# Side-chain changes in a minibinder against RsbX

This site on RsbX, a phosphoserine phosphatase from Actinomycetes, posed an awkward chemical problem. It consisted mostly of glycine-rich loops, where exposed backbone lay among hydrophobic side chains, arginines and aspartates. A 70-residue helical minibinder had to cover that uneven surface without stranding polar groups away from water.

Target sequence: MRDNGRFGPIEWAVAGRPRPGEHSCGDLPIAIQIDHDAALFGVLDGLGHGPEAARAAHIAVDVLKDACDERLEVLVQLCHRMLSGTRGVAMTLARIDFSAGGLCWTGVGNVAANLAAKAISGVRISSSVRLTAGIVGYRIPEVTPAKVVPIRAGDLLVIATDGITDDHLDHIDFAASATAIAEQILVKHAKDTDDAMVLAARHRGIST

Starting binder: SKRPYRFSEEELRKIFDKHMEYMMNGDFDGLFDDIEEVLDEFPENPEIVSEGEDPDLQEFRNYMNRWVDR

Backbone model:
């Protein structure tokens, strides 16, 4: 899967593929502009593999599309209810408010999200989402409030499933497009044993 | 004729504790493999049932049944 776009100051891209030997991918992204002021990004990891994992992820995406202007905690609860009877998903959601320069995010399970910036020595991770243990559609033992952190021009949000290796941020070409960044992460860091998905959202600033 | 596989409360609790350990560690590959191993012992449409009223075990049994192809 490949997709890309621009929502206000945010250039974004998605790159992903099913587990080698599978036709269906259980990892799905979401990218939605909310009015002229905000965008919702996310990555869903359907548990298991094959059509059942893909079905769970698709249900979650449909819920998120229908209610995309709700608070992130409400979106998680809506998905939790609508995924009852499925094998469930891990998910991480991020909403960027353009004028406020805020990133609000939350995660359940093991879908990592990081806010990265160019540094003299390479890449600096300024913030990482705190993941709540659980499976959306089965059990979320403790509700963790969504957190808001600042986001500014030059920053890069990366959301990656566990099919992407932990070192996927070690070498980022901040001169590249969001599409090239997402593709490079997938090509170099996807594990042969799993579905793999990465979403990259680059803040380009209002002046551009 | 086929009948549902029945776990005792003690058997189901052992499986549940292992499942929760995988979930709390974010090891969903281990979680998935553990579920498939349990279900592979009973390939002919087993239903996982338990005796007892522990709500966490009832919720877990219902979740395990989402993995059974019937």
């Amino acid at each position: 899967m490949r997709d890309n776009g621009r929502f206000g100051p945010i250039e974004w891209a998605v790159a992903g593929r099913p587990r080698p030997g599978e036709h269906s991918c259980g990892d799905l992204p979401i990218a939605i502009q909310i009015d002229h002021d905000a965008a919702l990004f996310g990555v869903l990891d359907g548990l298991g593999h094959g059509p059942e994992a893909a079905r769970a992820a698709h249900i979650a995406v449909d819920v998120l599309k229908d209610a995309c202007d709700e608070r992130l905690e409400v979106l998680v609860q809506l998905c939790h209810r609508m995924l009852s009877g499925t094998r469930g998903v891990a998910m991480t959601l991020a909403r960027i408010d353009f004028s406020a320069g805020g990133l609000c995010w939350t995660g359940v399970g093991n879908v990592a999200a990081n806010l990265a910036a160019k540094a003299i020595s390479g890449v600096r991770i300024s913030s990482s989402v705190r993941l709540t243990a659980g499976i959306v559609g089965y059990r979320i033992p403790e509700v963790t409030p969504a957190k808001v952190v600042p986001i500014r021009a030059g920053d890069l949000l990366v959301i990656a499933t566990d099919g992407i290796t932990d070192d996927h941020l070690d070498h980022i070409d901040f001169a590249a497009s969001a599409t090239a960044i997402a593709e490079q992460i997938l090509v170099k860091h996807a594990k042969d044993t799993d579905d793999a998905m990465v979403l990259a959202a680059r803040h380009r600033g209002i002046s551009t | 004729s086929k009948r549902p596989y029945r776990f005792s409360e003690e058997e189901l609790r052992k499986i549940f504790d292992k499942h929760m350990e995988y979930m709390m560690n974010g090891d969903f590959d281990g979680l998935f493999d553990d579920i498939e191993e349990v279900l592979d012992e009973f390939p002919e449409n087993p239903e996982i049932v338990s005796e007892g009223e522990d709500p966490d075990l009832q919720e877990f049994r219902n979740y395990m049944n989402r993995w059974v192809d019937r």

All structures and binding effects described here were predicted by computation, and none was measured in an experiment. Each mutant was compared with its parent, the best design up to that point.

## L31Y

The L31Y mutant was far inferior to the starting design by the score. Binder Leu31, in helix 2, had only grazed target Ile135, and with tyrosine there the complex could not be modelled with confidence. A larger, rigid ring may have lacked room, although so slight a contact explained little. Leucine stayed.

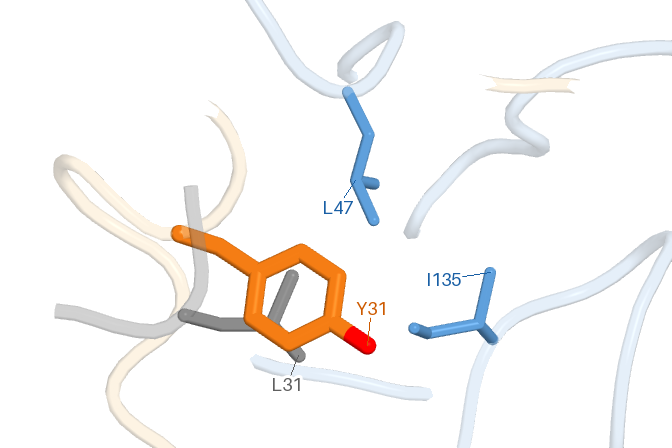
L31Y laid onto the parent's pose, with the old side chain in gray, the new one in orange and target Leu47 and Ile135 in blue. Only one of the repeated predictions is pictured each time, with dashes for its possible hydrogen bonds; a bond that most other predictions lack is treated as absent in the text.

## D29P

With D29P, the modelled interaction became much weaker, and the change was dropped. Binder Asp29, in helix 2, sat near the like charges of target Asp162 and Asp194. Proline removed that charge, yet no reliable binding arrangement emerged. Its constrained backbone and missing amide hydrogen may have disturbed the local structure.

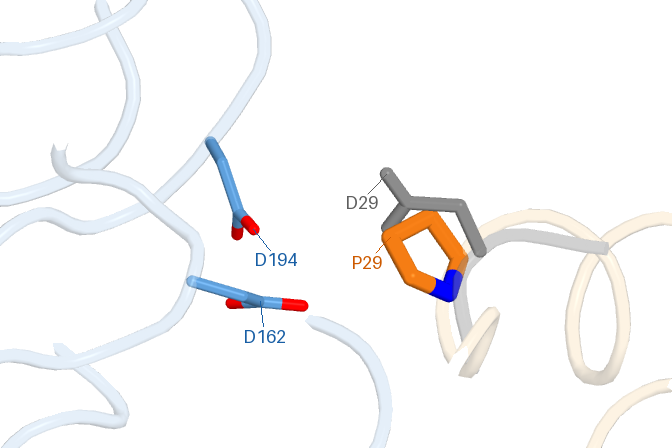
D29P beside target Asp162 and Asp194.

## F28L

F28L was superior by the score and became the new parent. From helix 2, binder Phe28 had rested against target Leu47, Gly109, Asn110 and Ile135. Leucine kept the contacts with Asn110 and Ile135, while binder Leu31 now settled against Ile135 as well. The smaller side chain probably let the helix seat more comfortably on this patch.

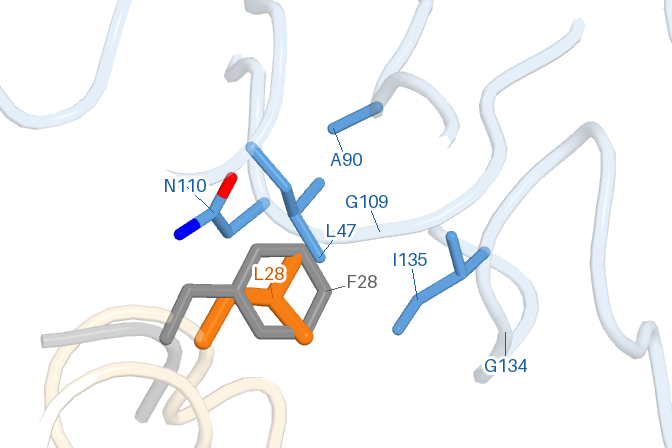
F28L among target Leu47, Gly109, Asn110 and Ile135.

## W67D

W67D greatly weakened the modelled interaction. Binder Trp67, in helix 3, had lain across target Leu47, Gly48 and Arg87, whereas the aspartate mutant could not be placed confidently. A carboxylate can pair with arginine, but it was presumably no substitute for the broad face of the indole. Tryptophan was retained.

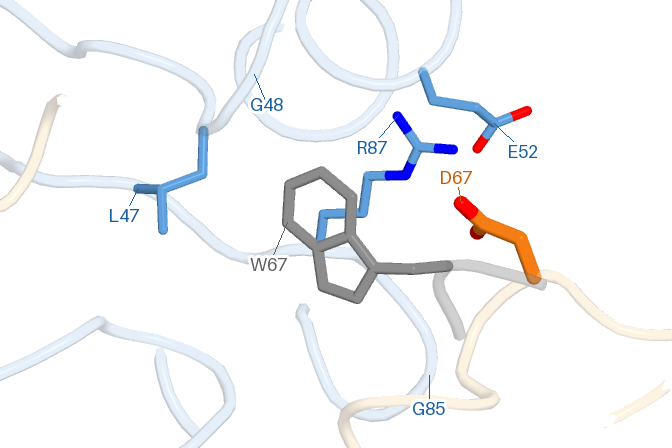
W67D laid onto the parent's pose, near target Leu47, Gly48 and Arg87.

## E59D and Y63F

Together, E59D and Y63F left the score about level, so neither was kept. In helix 3, binder Glu59 had contacted target Tyr138 and formed a salt bridge with target Arg139; the shorter aspartate only brushed Tyr138. Binder Phe63 preserved the ring packing on target Arg87 and Tyr138 but lost tyrosine's hydrogen bond to the Arg87 backbone. Binder Arg66 meanwhile gained a backbone hydrogen bond to Arg87, so the lost interactions may have been either dispensable or offset.

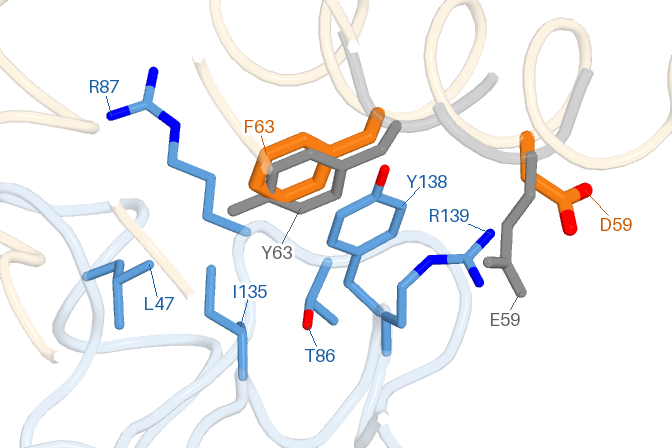
E59D and Y63F with target Arg87, Tyr138 and Arg139.

## M24V and Y63R

The mutant carrying M24V and Y63R was far inferior by the score and was set aside. Binder Met24, in helix 1, had touched target Ala133, and binder Tyr63 had lain against target Arg87 and Tyr138. No dependable complex was predicted for the mutant. Losing the ring and placing a positive charge beside Arg87 could both have hurt, but the effects of the two changes could not be separated.

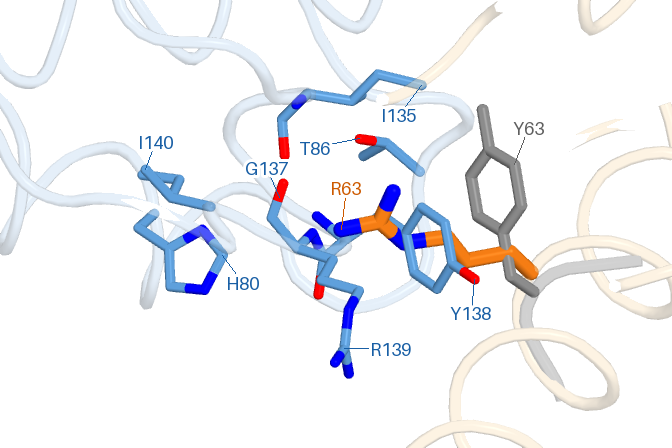
Y63R laid onto the parent's pose, near target Thr86, Ile135, Tyr138 and Arg139.

## L31Y and R66Q

Combining L31Y with R66Q made the modelled interaction much weaker, and the parent stood. Binder Leu31 had packed against target Ile135. Binder Arg66, in helix 3, had covered target Gly85 and Thr86 and hydrogen-bonded to the backbone of target Thr86 and Gly137. The mutant's position on the target was uncertain. Since L31Y alone had been very damaging in the starting design, this said little about glutamine.

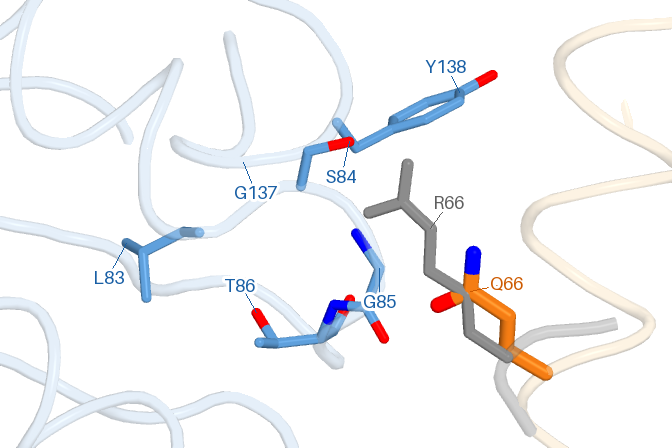
R66Q beside target Gly85, Thr86 and Gly137.

## F32V

With F32V, the modelled interaction became much stronger, and this mutant took over as parent, carrying F28L with it. Binder Phe32, in helix 2, had leaned on target Gly48 and His49. Valine engaged target Leu47 instead, and binder Arg66 gained a backbone hydrogen bond to target Arg87. A compact aliphatic group apparently suited this loop better than a ring, perhaps also letting helix 3 settle.

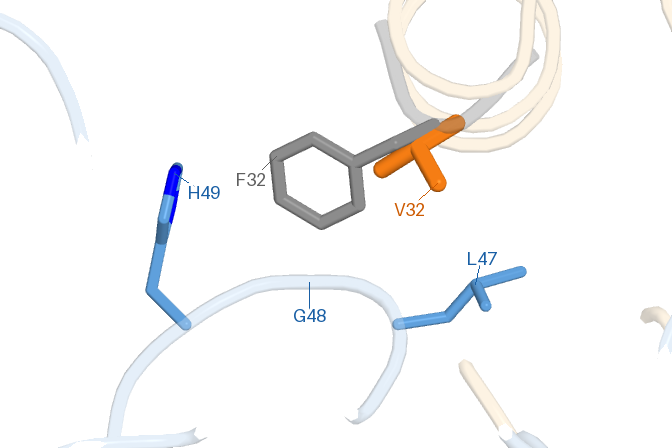
F32V next to target Leu47, Gly48 and His49.

## H19E and M23G

H19E and M23G, both in helix 1, gave a mutant far inferior by the score, and were not adopted. Binder Met23 had spread over target Gly134, Ile135, Tyr138, Arg139 and Pro141, while glycine scarcely reached target Ala133. Glutamate kept binder His19's hydrogen bond to Tyr138, lost its packing there and added a salt bridge to Arg139.

Binder Met20 and Met24 also lost their packing, although binder Phe60 gained contact with target Tyr138. Removing the Met23 side chain seemed the likelier cause, but neither change was tested alone.

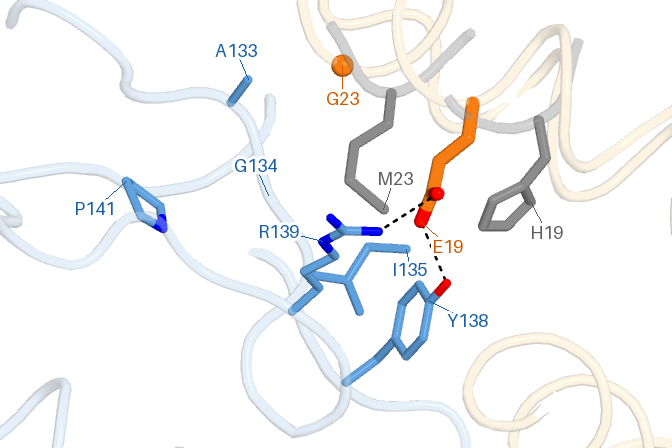
H19E and M23G with target Ala133, Gly134, Ile135, Tyr138, Arg139 and Pro141.

## M24G

M24G weakened the modelled interaction, so methionine remained. Binder Met24 had covered target Ala133 and Pro141, and glycine left only a glancing contact with Ala133. Binder His19 lost its hydrogen bond to target Tyr138, and binder Met23 came away from target Arg139 and Pro141. New packing by binder Met20 on target Tyr138 and binder Val32 on target Gly48 did not compensate. Met24 probably helped hold helix 1 in position.

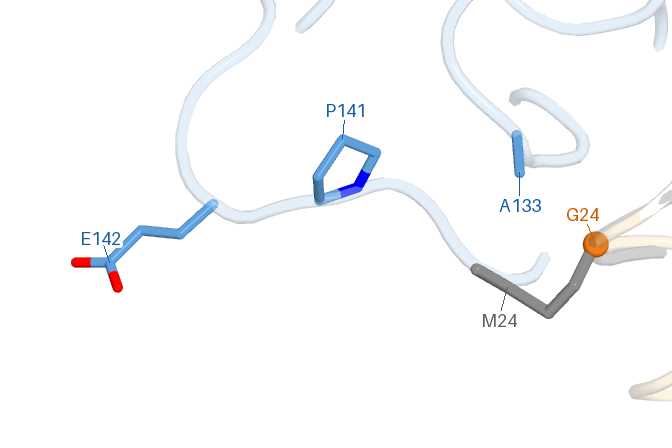
M24G near target Ala133, Pro141 and Glu142.

## L31M

The score was essentially unmoved by L31M, which was not carried forward. Methionine met target Ile135 as leucine had, although binder Met23 lost contact with target Arg139, and binder Val32 with target Leu47. The position seemed to accept a flexible hydrophobic chain more readily than tyrosine's ring.

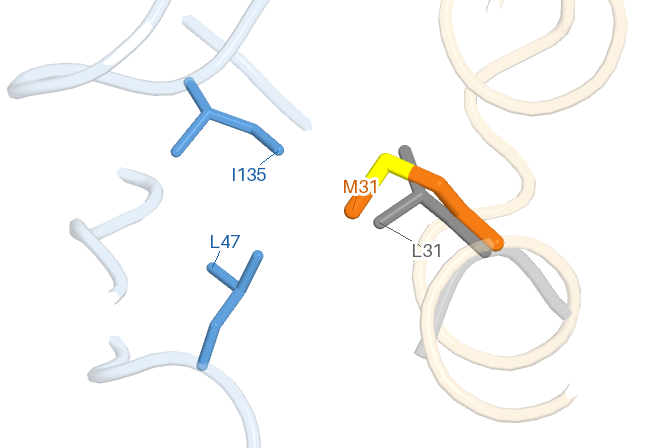
L31M with target Leu47 and Ile135.

## L28I

L28I was on a par with the parent by the score, and leucine was kept. In this parent, binder Leu28 contacted target Gly109, Asn110 and Ile135. Isoleucine exchanged Gly109 for target Leu47 and held the rest, suggesting that a medium aliphatic size mattered more than the position of the branch.

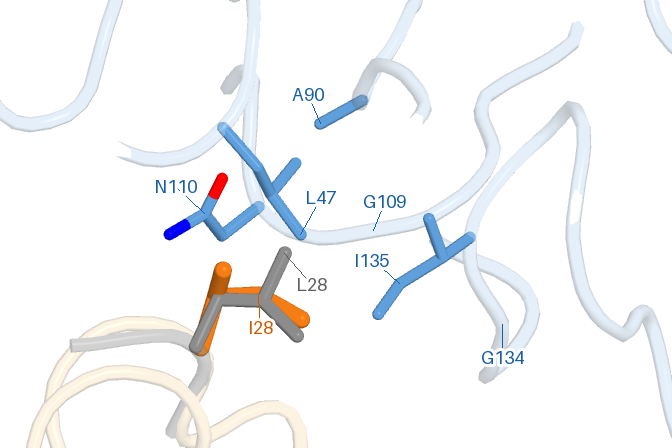
L28I among target Leu47, Gly109, Asn110 and Ile135.

## F60L

After F60L, the modelled interaction was about as strong as before. Both side chains merely skimmed target Tyr138 from helix 3. Binder Gly26 gained a backbone hydrogen bond to target Asn110, and binder Glu59 packed against target Arg139, while binder His19 and Met23 lost some packing. These shifts may have balanced out, and phenylalanine stayed.

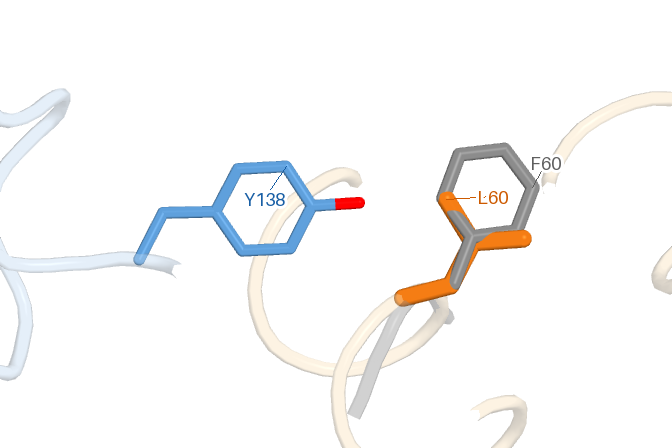
F60L beside target Tyr138.

## R66E

R66E made no clear difference to the score and was not retained. Glutamate lost binder Arg66's hydrogen bonds to the backbone of target Thr86 and Gly137. It still lay along target Gly85 and Thr86, however, and kept the backbone hydrogen bond to target Arg87. Tolerance of a charge reversal implied that the guanidinium group contributed less than its contacts suggested.

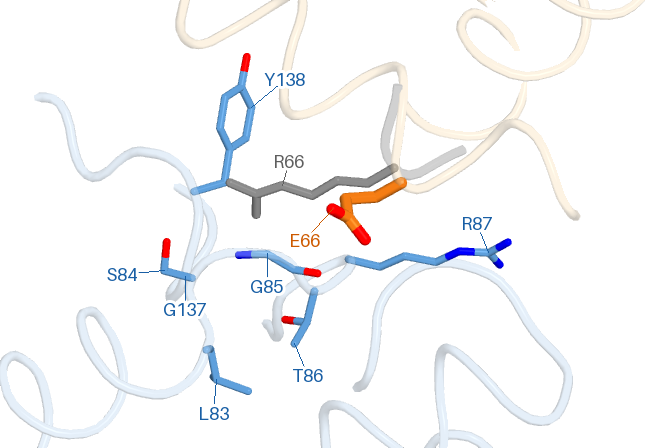
R66E with target Gly85, Thr86, Arg87 and Gly137.

## W67E

By the score, W67E was far inferior, leaving the parent in place. Glutamate barely reached target Arg87 and lost the indole's packing on target Leu47 and Gly48. Binder Arg70 now lay near the like charge of Arg87, and binder His19 and Met23 lost contacts, although binder Gly26 gained a backbone hydrogen bond to target Asn110. As with aspartate, an acid apparently could not replace a large aromatic surface.

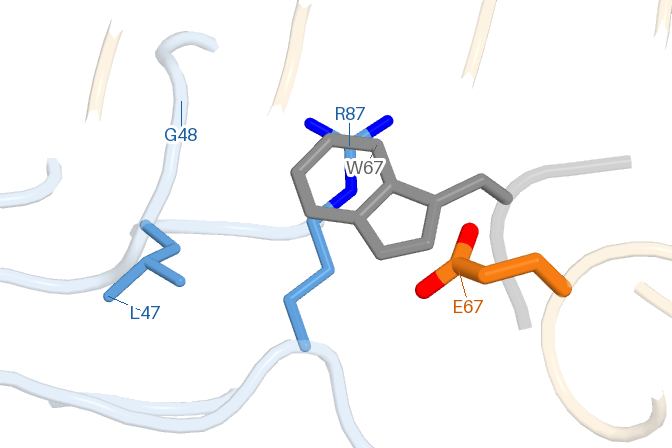
W67E near target Leu47, Gly48 and Arg87.

## Y63V

Y63V made the modelled interaction much weaker and was discarded. Binder Tyr63 had packed against target Arg87 and Tyr138 and hydrogen-bonded to the Arg87 backbone; valine yielded no convincing complex. Because the mutant containing phenylalanine had held level, the ring probably mattered more than the hydroxyl.

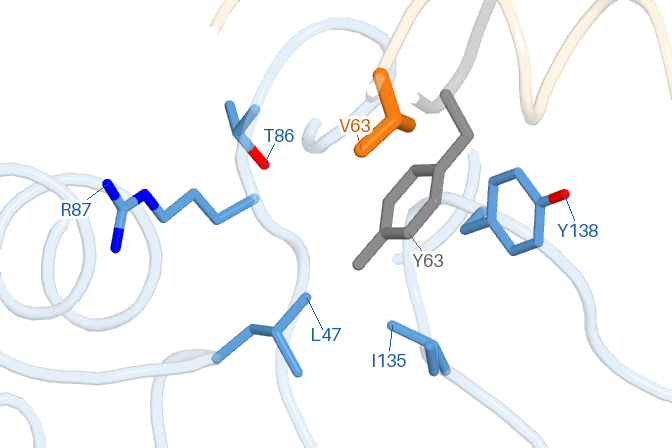
Y63V with target Thr86, Arg87, Ile135 and Tyr138.

## D29A

The D29A mutant roughly matched the parent by the score, so aspartate stayed. Alanine removed the binder's charge near target Asp162 and Asp194 and made only faint contact with Asp162. That repulsion therefore seemed to cost little, and the earlier damage from proline more likely reflected its geometry than the loss of aspartate.

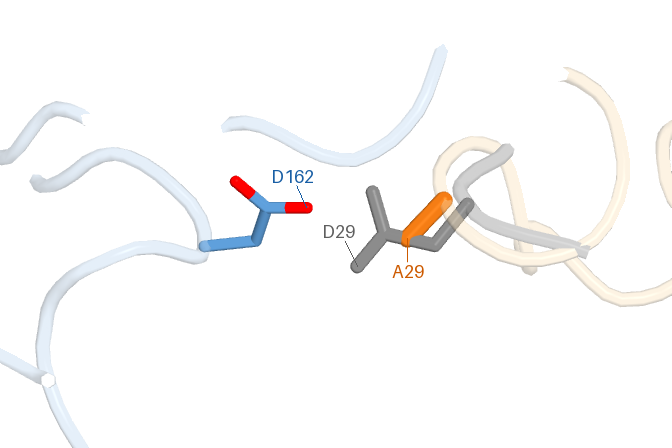
D29A beside target Asp162.

## S50Y and M64L

S50Y with M64L was superior by the score, and both changes were kept. Binder position 50 lay in a loop and position 64 in helix 3, and neither touched the target consistently before or after. The contacts did not explain the gain, and neither change could be credited alone.

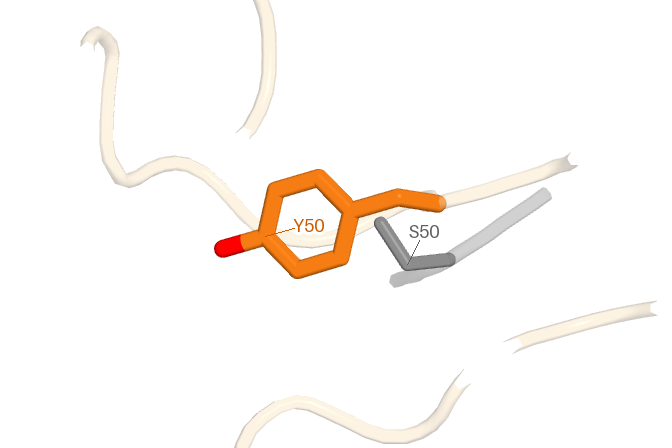
S50Y, with no target residue close enough to be drawn.

## F28L, F32V, S50Y and M64L together

The best design overall carried these four changes. It was far superior to the start by the score, and its interface was predicted with confidence.

Final binder: SKRPYRFSEEELRKIFDKHMEYMMNGDLDGLVDDIEEVLDEFPENPEIVYEGEDPDLQEFRNYLNRWVDR

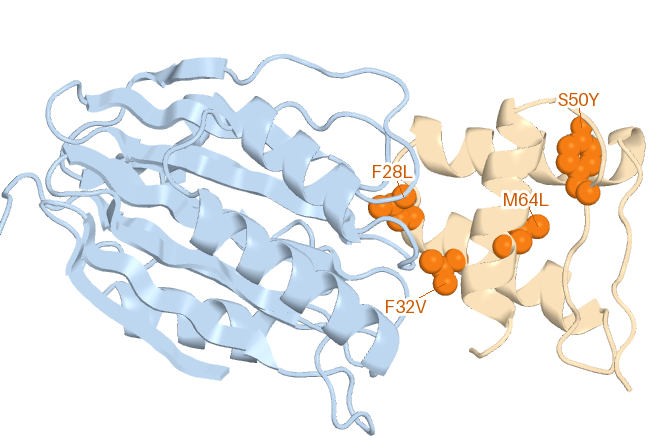
The whole final complex, with the target in pale blue, the binder in pale orange and the side chains that differed from the start as orange spheres.

## What the predictions favored

On binder helix 2, the predictions favored modest aliphatic side chains facing the target's Leu47 and Ile135 patch: leucine or isoleucine at 28, leucine or methionine at 31, and valine at 32. On helix 3 they favored aromatic surfaces, with tyrosine or probably phenylalanine at 63 against target Arg87 and Tyr138, and tryptophan at 67 across target Leu47, Gly48 and Arg87. On helix 1, methionine at 24, and probably at 23, suited the target loop from Ala133 to Pro141. Away from the interface, binder Tyr50 and Leu64 were favored as a pair.

Individual charges seemed less important than packing, since binder positions 29 and 66 tolerated charge changes and a mutant without the salt bridge from 59 held level. The predictions argued against phenylalanine at 28 or 32, tyrosine at 31, proline at 29, glycine on the contact face of helix 1, valine at 63 and acidic residues at 67.